The surface this antibody Fv covers is a patch of strands, neighbouring loops and a helical stretch on a bacterial RNA-binding S4 domain-containing protein. Every structure here is computed, and every effect on binding is judged from those predictions rather than measured.

The target: MRLDQFLQKTGIVKRRSLAKEICDRGQVEIGGRSAKAAHEVSPKDILKVKFHDRRCTYTVLGIPQGNVKKEDRVKYAQLTSEERFHEE

The starting Fv: VH: DVQLVESGGGLVQPGGSRKLSCAASGFSFSSYIMHWVRQAPEMGLEWVAYIGLGPGVAYYGDTVKGRFTISRDNPKNTLFLQMTSLRSEDTAMYYCARADFHGGIPIFALQYWGQGTSVTVSS VL: NIMLTQSPSSLAVSAGERVTMSCKSTQSLLNSDNNYNYLAWYQQKPGQSPKLLIYWASTRASGVPDRFTGSGSGTDFTLTINSVQPEDLAVYYCHQSLKLDTFGGGTKLEIK

Here is the predicted structure of the unmutated complex.
Amino acid sequence: MRLDQFLQKTGIVKRRSLAKEICDRGQVEIGGRSAKAAHEVSPKDILKVKFHDRRCTYTVLGIPQGNVKKEDRVKYAQLTSEERFHEE
Amino acid sequence: DVQLVESGGGLVQPGGSRKLSCAASGFSFSSYIMHWVRQAPEMGLEWVAYIGLGPGVAYYGDTVKGRFTISRDNPKNTLFLQMTSLRSEDTAMYYCARADFHGGIPIFALQYWGQGTSVTVSS
Amino acid sequence: NIMLTQSPSSLAVSAGERVTMSCKSTQSLLNSDNNYNYLAWYQQKPGQSPKLLIYWASTRASGVPDRFTGSGSGTDFTLTINSVQPEDLAVYYCHQSLKLDTFGGGTKLEIK
């Protein structure tokens, strides 16, 4: 599954277009390196996602094979840490 | 108390089928990744499969891929291994095991193991 | 697939001796995002199920005696038993979980 699709299906990012945009900007890292939107996500990958106000780390618990119900989102990606940024 | 109890082993002819069960108790079964690991007589441990938390999440070792299916029935706290096209090299003790967390972080190590159920594939 | 090679395949020592055994991986087991090595050690006594000793290469599981020490990073890992006890008679397995799981071939420890 593409990284941008995974981010959207798991609810980490609301829209697929935004997920692609943040990947293209280098805001998503896997294995200490920026990952492209087309990168294939694997189970047990660690995703570091930089938002405007925070950096979130997710462990990939599994790859969805179809549509993901809202209640099932946390079963595929687990938030394992969050670092909030202070302005100034 | 966390308990894992395997059952369903026994003698099977080559090419046959068998379904193993693992009854879980003492923990929130649906919240844990579960594994099957096997050990042939006088041999080492071999990872067979694990099943994730979300629908459709299952992964297999190369030696069983396409022949074995891991599944779970969360309301019944039961893990399954459906085995088909059995071969003599599938003869082993089959263990179920639970992958654990430390401080809410997946460690992917196997903290709890059942006692195993023995499968013998013989003509 | 990530392959694990354990050495020696077997050894025999007297109670009270220090023992080391090796696990070598064909790929680094360090996840650079969280700096954990996804390498675990298990003890299997005769006729028993495996028991987790060490996870993340060096963290002892609950209830494991402190004579068991895990060390190493990347591709080279060591399990040390500082003062071997008679009850440590077992086969010891390493296990990687960075990718789809694999086990090493085991190291058999006998006590004289």

Numbering is sequential along each chain. Antibody residues are labelled heavy or light, and all others are the target's.

At the start, heavy L53, P55 and V57 in CDR-H2 cover the target's helical D72, K75 and Y76, while heavy Y59 rests on P43. Heavy G104 and P106 meet the strand at Q78. Heavy Y50 and F108 lie against K44, which forms a salt bridge with light D101, and CDR-L1 covers I46.

The first step, heavy S31N with light D33T, ranks far better than the start. Heavy position 31 makes no lasting contact in either form. Light T33 keeps the aspartate's packing against I46 and K48 and its hydrogen bond to the G31 backbone, but gives up those to G32 and K48. A neutral, branched side chain may suit the greasy I46 better, though neither mutation is tested alone. Both are carried forward.

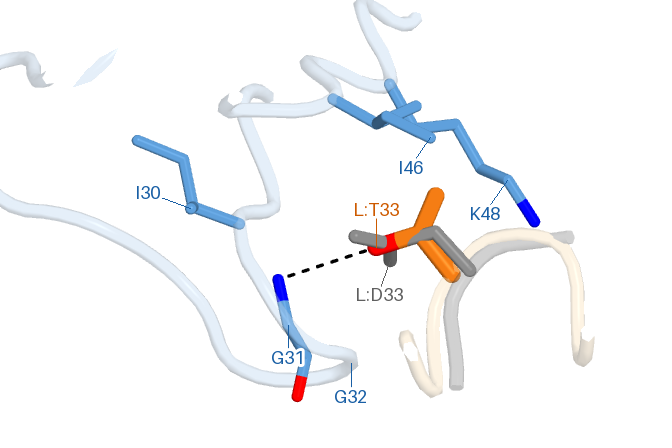
Light D33T, with the old side chain gray, the new one orange, and target G31, G32, I46 and K48 blue. Dashes in these pictures mark polar contacts in a single prediction; the discussion ignores those that don't recur across predictions.

Heavy G52L with light N34D ranks far worse than the best design so far. The leucine finds L61, G62 and Y76, but heavy P55 loses its hold on D72 and Y76. Light position 34 touches I46 either way. Added bulk may push CDR-H2 off its seat.

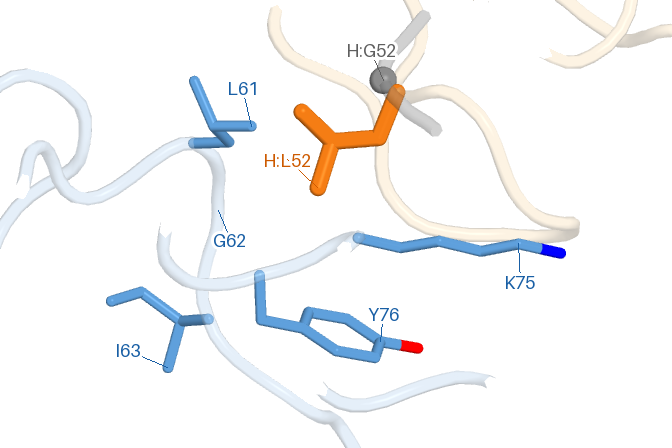
Heavy G52L beside target L61, G62 and Y76.

Combining heavy G54K/P106F with light D101N is computed to be strongly unfavorable. The Fv docks differently: heavy K54 pairs with E40, and heavy F106 sits on P43 and G62, whereas the proline lay on T59 and Q78. Neutral light N101 cannot keep the salt bridge to K44.

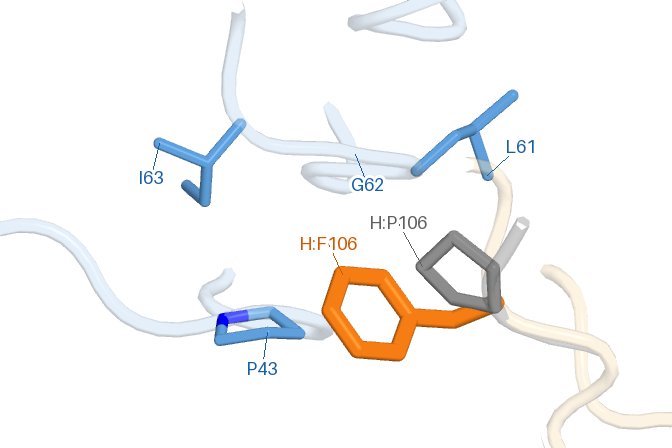
Heavy P106F near target P43, L61 and G62, with the old binder laid onto the new pose.

Next comes heavy G52L/G54L, which ranks far worse. Where the glycines made little or no contact, heavy L52 meets L61 and heavy L54 covers D72, K75 and Y76. Heavy P55 again loses its packing and its backbone hydrogen bond to Y76. Glycine allows tight turns, and these two may matter for the shape they give the loop.

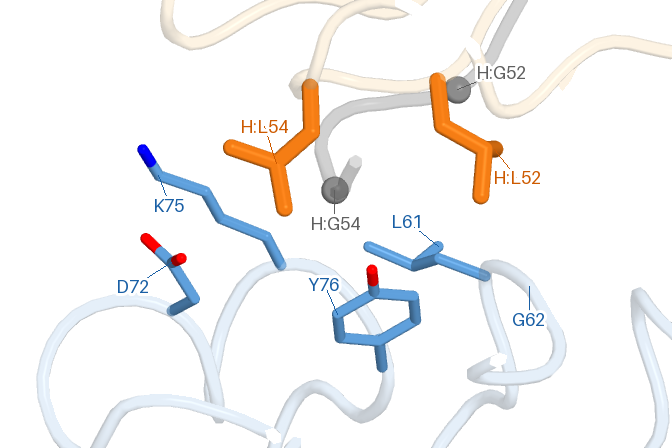
Heavy G52L/G54L with target L61, D72, K75 and Y76.

Heavy G54L/V57S is computed to be very unfavorable. Heavy L54 once more takes the place of heavy P55 against the helix. Meanwhile, the small, polar serine only grazes G62 and Y76, where the valine fitted closely. Either disturbance could contribute.

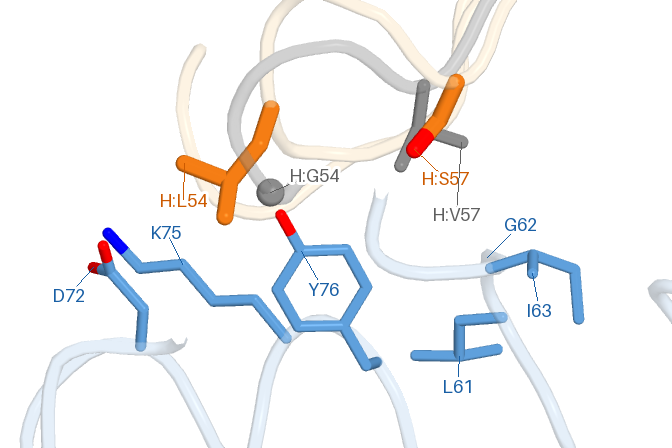
Heavy G54L/V57S near target G62, D72, K75 and Y76.

With heavy P55E/F101S and light D101H, the design ranks far worse. No reliable pose emerges, so the new contacts are unknown. Heavy F101 only brushed Q78, but the other mutations put an acid where proline touched the acidic D72 and remove the charged partner of K44, both plausible costs.

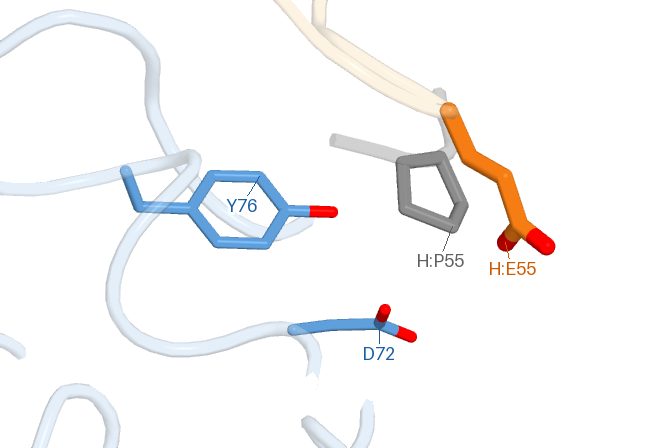
Heavy P55E with target D72 and Y76.

Heavy I33L/Y50R plus light N31G is computed to be strongly unfavorable. The Fv cannot be placed with confidence. Heavy I33 was marginal at L61, whereas heavy Y50 lay against K44 and light N31 against I46. Arginine could repel that lysine, and glycine offers the isoleucine no side chain.

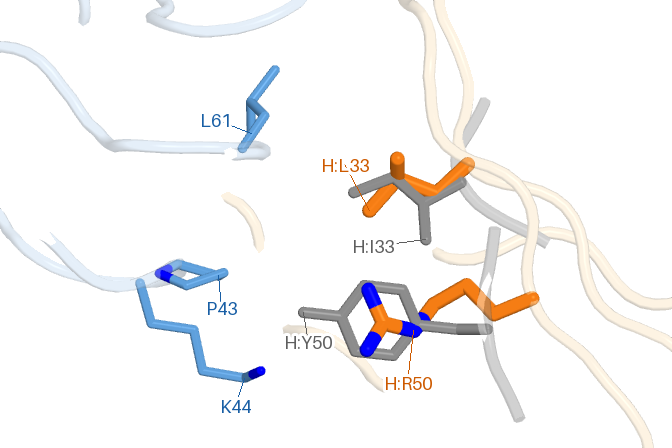
Heavy I33L/Y50R with target P43, K44 and L61.

The step to heavy G56L/Y59G ranks far worse. Removing the tyrosine takes away both a ring against P43 and a hydrogen bond to the I63 backbone, while the new leucine hardly reaches I63. Heavy Y50 and L53 pick up P43 and L61, but heavy P55 and V57 lose some of their contacts, apparently a poor exchange.

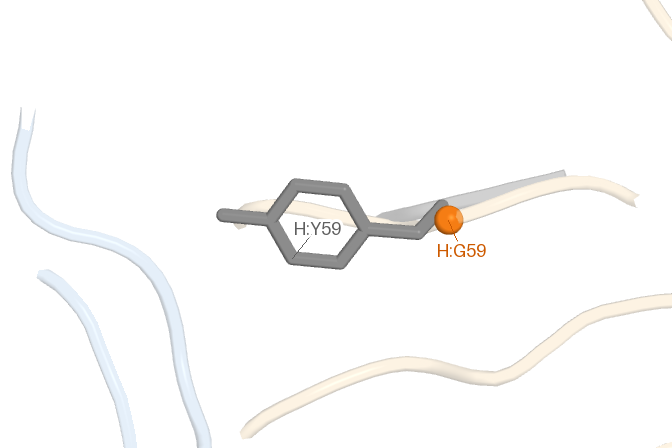
Heavy Y59G, with the old binder laid onto the new pose.

Light S32T/K99R ranks about the same as the best design so far and is not kept. Threonine preserves the serine's hydrogen bond to the G31 backbone. Arginine preserves the backbone hydrogen bond to K44 and adds a salt bridge to D45. That brings no clear predicted gain, perhaps because pairing charges also means stripping water from them.

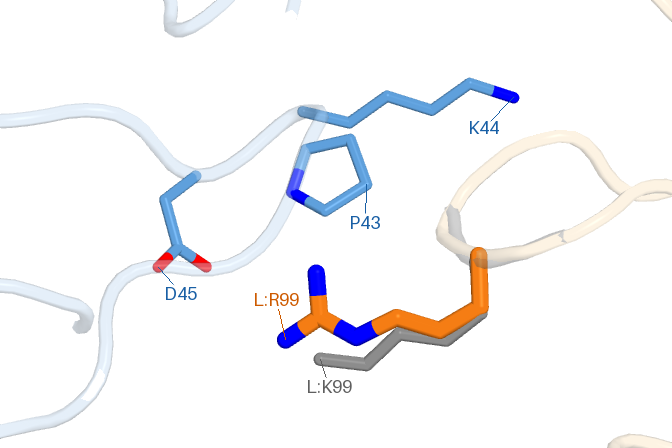
Light K99R beside target P43, K44 and D45.

Heavy G54N/P106G is computed to be unfavorable. The pose changes, leaving heavy position 54 loosely near E40 instead of K75 and Y76. Heavy G106 makes a backbone hydrogen bond with L61 in place of the proline's packing on T59 and Q78. Both steps that replace this proline alter the pose, although both also mutate heavy G54.

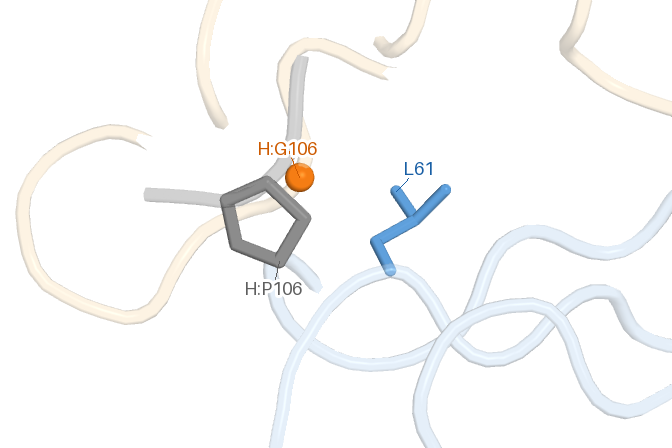
Heavy P106G near target L61, with the old binder laid onto the new pose.

Heavy P55A/V57S with the reversion light T33D ranks far worse. Alanine keeps the backbone hydrogen bond to Y76, but the packing of proline and valine fades, and heavy Y59 loses its bond to I63. Light D33 regains its original contacts while sitting near the acidic E29. That repulsion might help explain the first step's result.

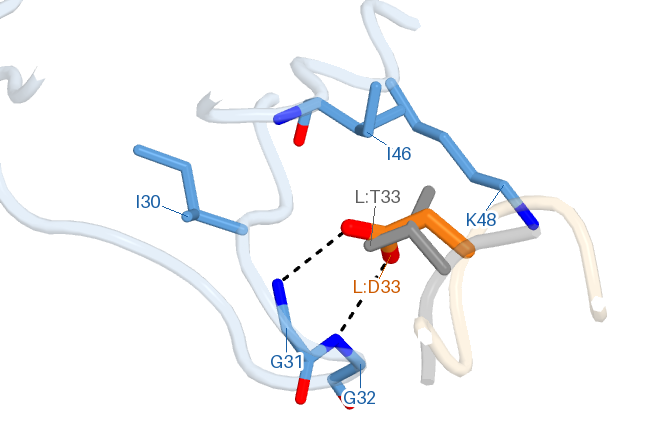
Light T33D among target G31, G32, I46 and K48.

Pairing heavy I33V with light N34G is computed to be very unfavorable. Heavy I33 had skimmed L61 and light N34 had rested on I46, and neither replacement holds a contact. Light N31 also leaves I46, light S32 switches its hydrogen bond from G31 to I46, and heavy P106 leaves Q78. The glycine may let CDR-L1 rearrange.

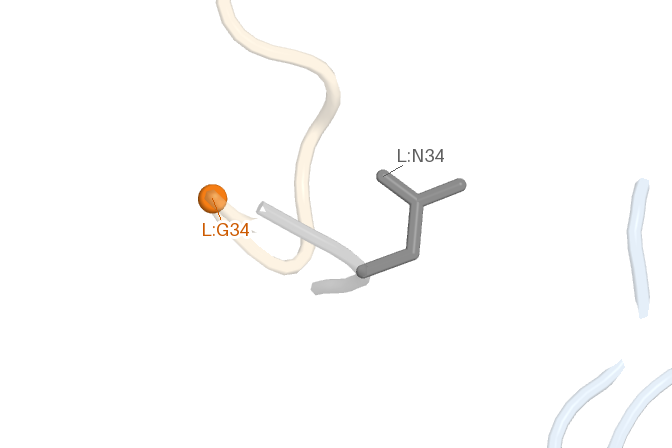
Light N34G, with the old binder laid onto the new pose.

Heavy P55L/F101D with light Y38N ranks worse. Heavy L55 lies along I63, P64 and Q65, away from the proline's site on the helix. Heavy V57 trades G62 and Y76 for I63, and heavy Y59 loses its hydrogen bond there. The other two mutations erase faint contacts with Q78 and I46. CDR-H2 seems to slide to a less suitable spot.

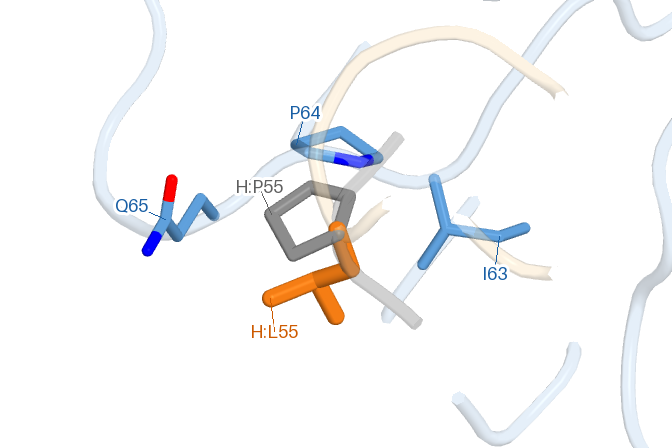
Heavy P55L near target I63, P64 and Q65, with the old binder laid onto the new pose.

Introducing heavy G54L/G56N and light S97R is computed to be strongly unfavorable. The model gives no trustworthy pose. The glycines had barely reached the target, and light S97 had made a backbone hydrogen bond to K44. A strained CDR-H2 or a positive charge near that lysine could be responsible.

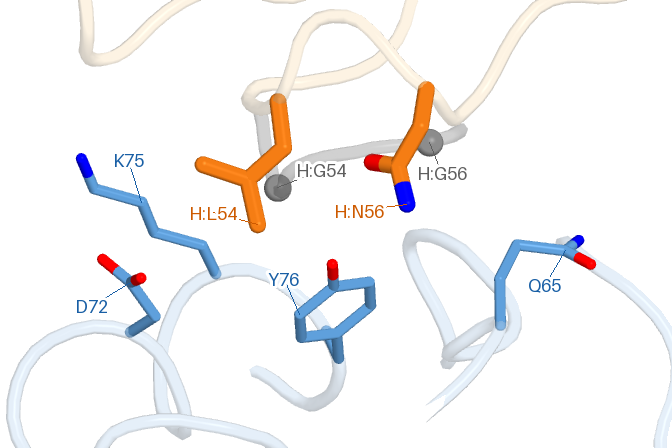
Heavy G54L/G56N with target Q65, D72, K75 and Y76.

Heavy F101Y with light N31D/L98I ranks better and becomes the best design so far. Each new residue behaves like the old: heavy Y101 brushes Q78, light D31 rests on I46, and light I98 grazes K44. Elsewhere, light T33 moves its hydrogen bond from G31 to G32, heavy P55 leaves D72, and light N34 leaves I46. These contacts do not explain the gain.

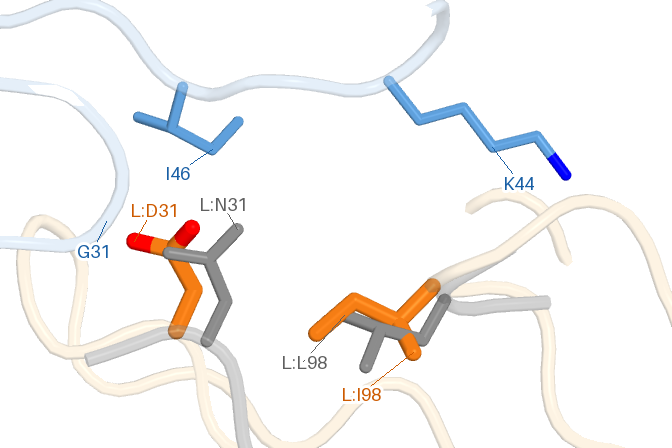
Light N31D/L98I with target G31, K44 and I46.

Built on that design, heavy L53K/G56Y with light S97R ranks far worse. No dependable pose is found. Heavy L53 had leaned on K75, and heavy G56 had made a backbone hydrogen bond to Q65. Tyrosine may crowd the turn, while the new positive charges may be repelled by K75 and K44.

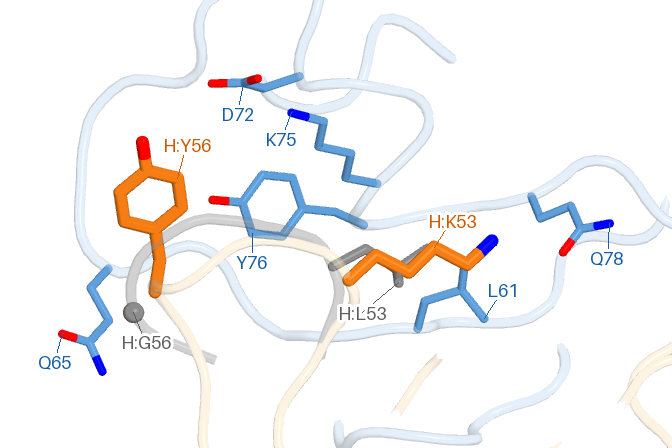
Heavy L53K/G56Y laid onto the earlier design's pose, near target Q65, K75 and Y76.

Heavy I33L with light D31W/S97E is computed to be very unfavorable. Tryptophan extends the aspartate's contact with I46 to I30, G31 and D45, and neighbouring hydrogen bonds shift. Light E97 keeps the backbone bond to K44, and heavy position 33 stays marginal at L61. The contacts offer no clear cause for so large a drop.

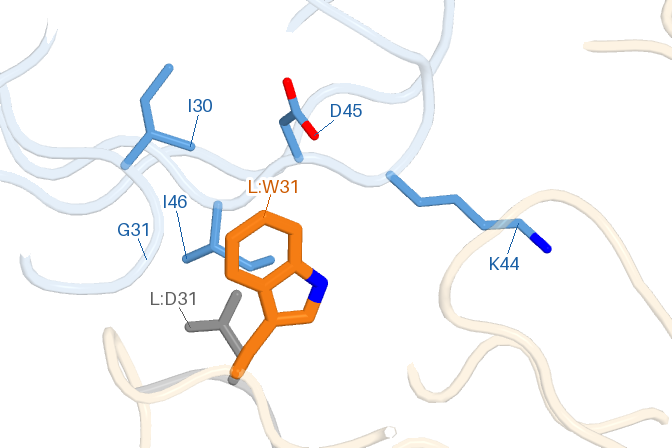
Light D31W against target I30, G31, D45 and I46.

The best design overall carries heavy S31N/F101Y and light N31D/D33T/L98I. It ranks far better than the start, and its interface is predicted with confidence.

Its sequence: VH: DVQLVESGGGLVQPGGSRKLSCAASGFSFSNYIMHWVRQAPEMGLEWVAYIGLGPGVAYYGDTVKGRFTISRDNPKNTLFLQMTSLRSEDTAMYYCARADYHGGIPIFALQYWGQGTSVTVSS VL: NIMLTQSPSSLAVSAGERVTMSCKSTQSLLDSTNNYNYLAWYQQKPGQSPKLLIYWASTRASGVPDRFTGSGSGTDFTLTINSVQPEDLAVYYCHQSIKLDTFGGGTKLEIK

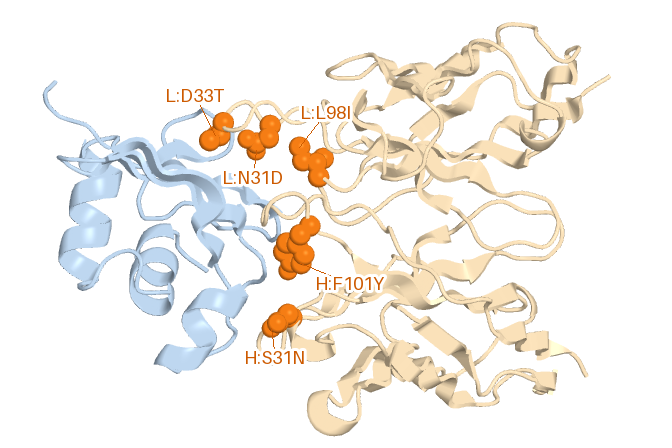
The final complex, with the target pale blue, the binder pale orange and the mutated side chains as orange spheres.

For this target, the predictions favor surrounding K44 with aromatic rings at heavy Y50 and F108, an acid at light D101 and a backbone hydrogen bond from light S97. Over I46 they favor modest side chains, such as light D31 and a neutral light T33. On the heavy chain, they favor aliphatic L53 against K75 and V57 against G62 and Y76, with P55 holding a backbone bond to Y76. Heavy Y59 supplies a ring for P43, and heavy G104 and P106 hold Q78.

Because the mutations came in groups, the warnings are inferences. The predictions favor keeping the CDR-H2 glycines and both interface prolines, and avoiding new positive charges near K44 or K75. They also argue against adding bulk just to touch more surface, since the new contacts often come at the expense of existing ones.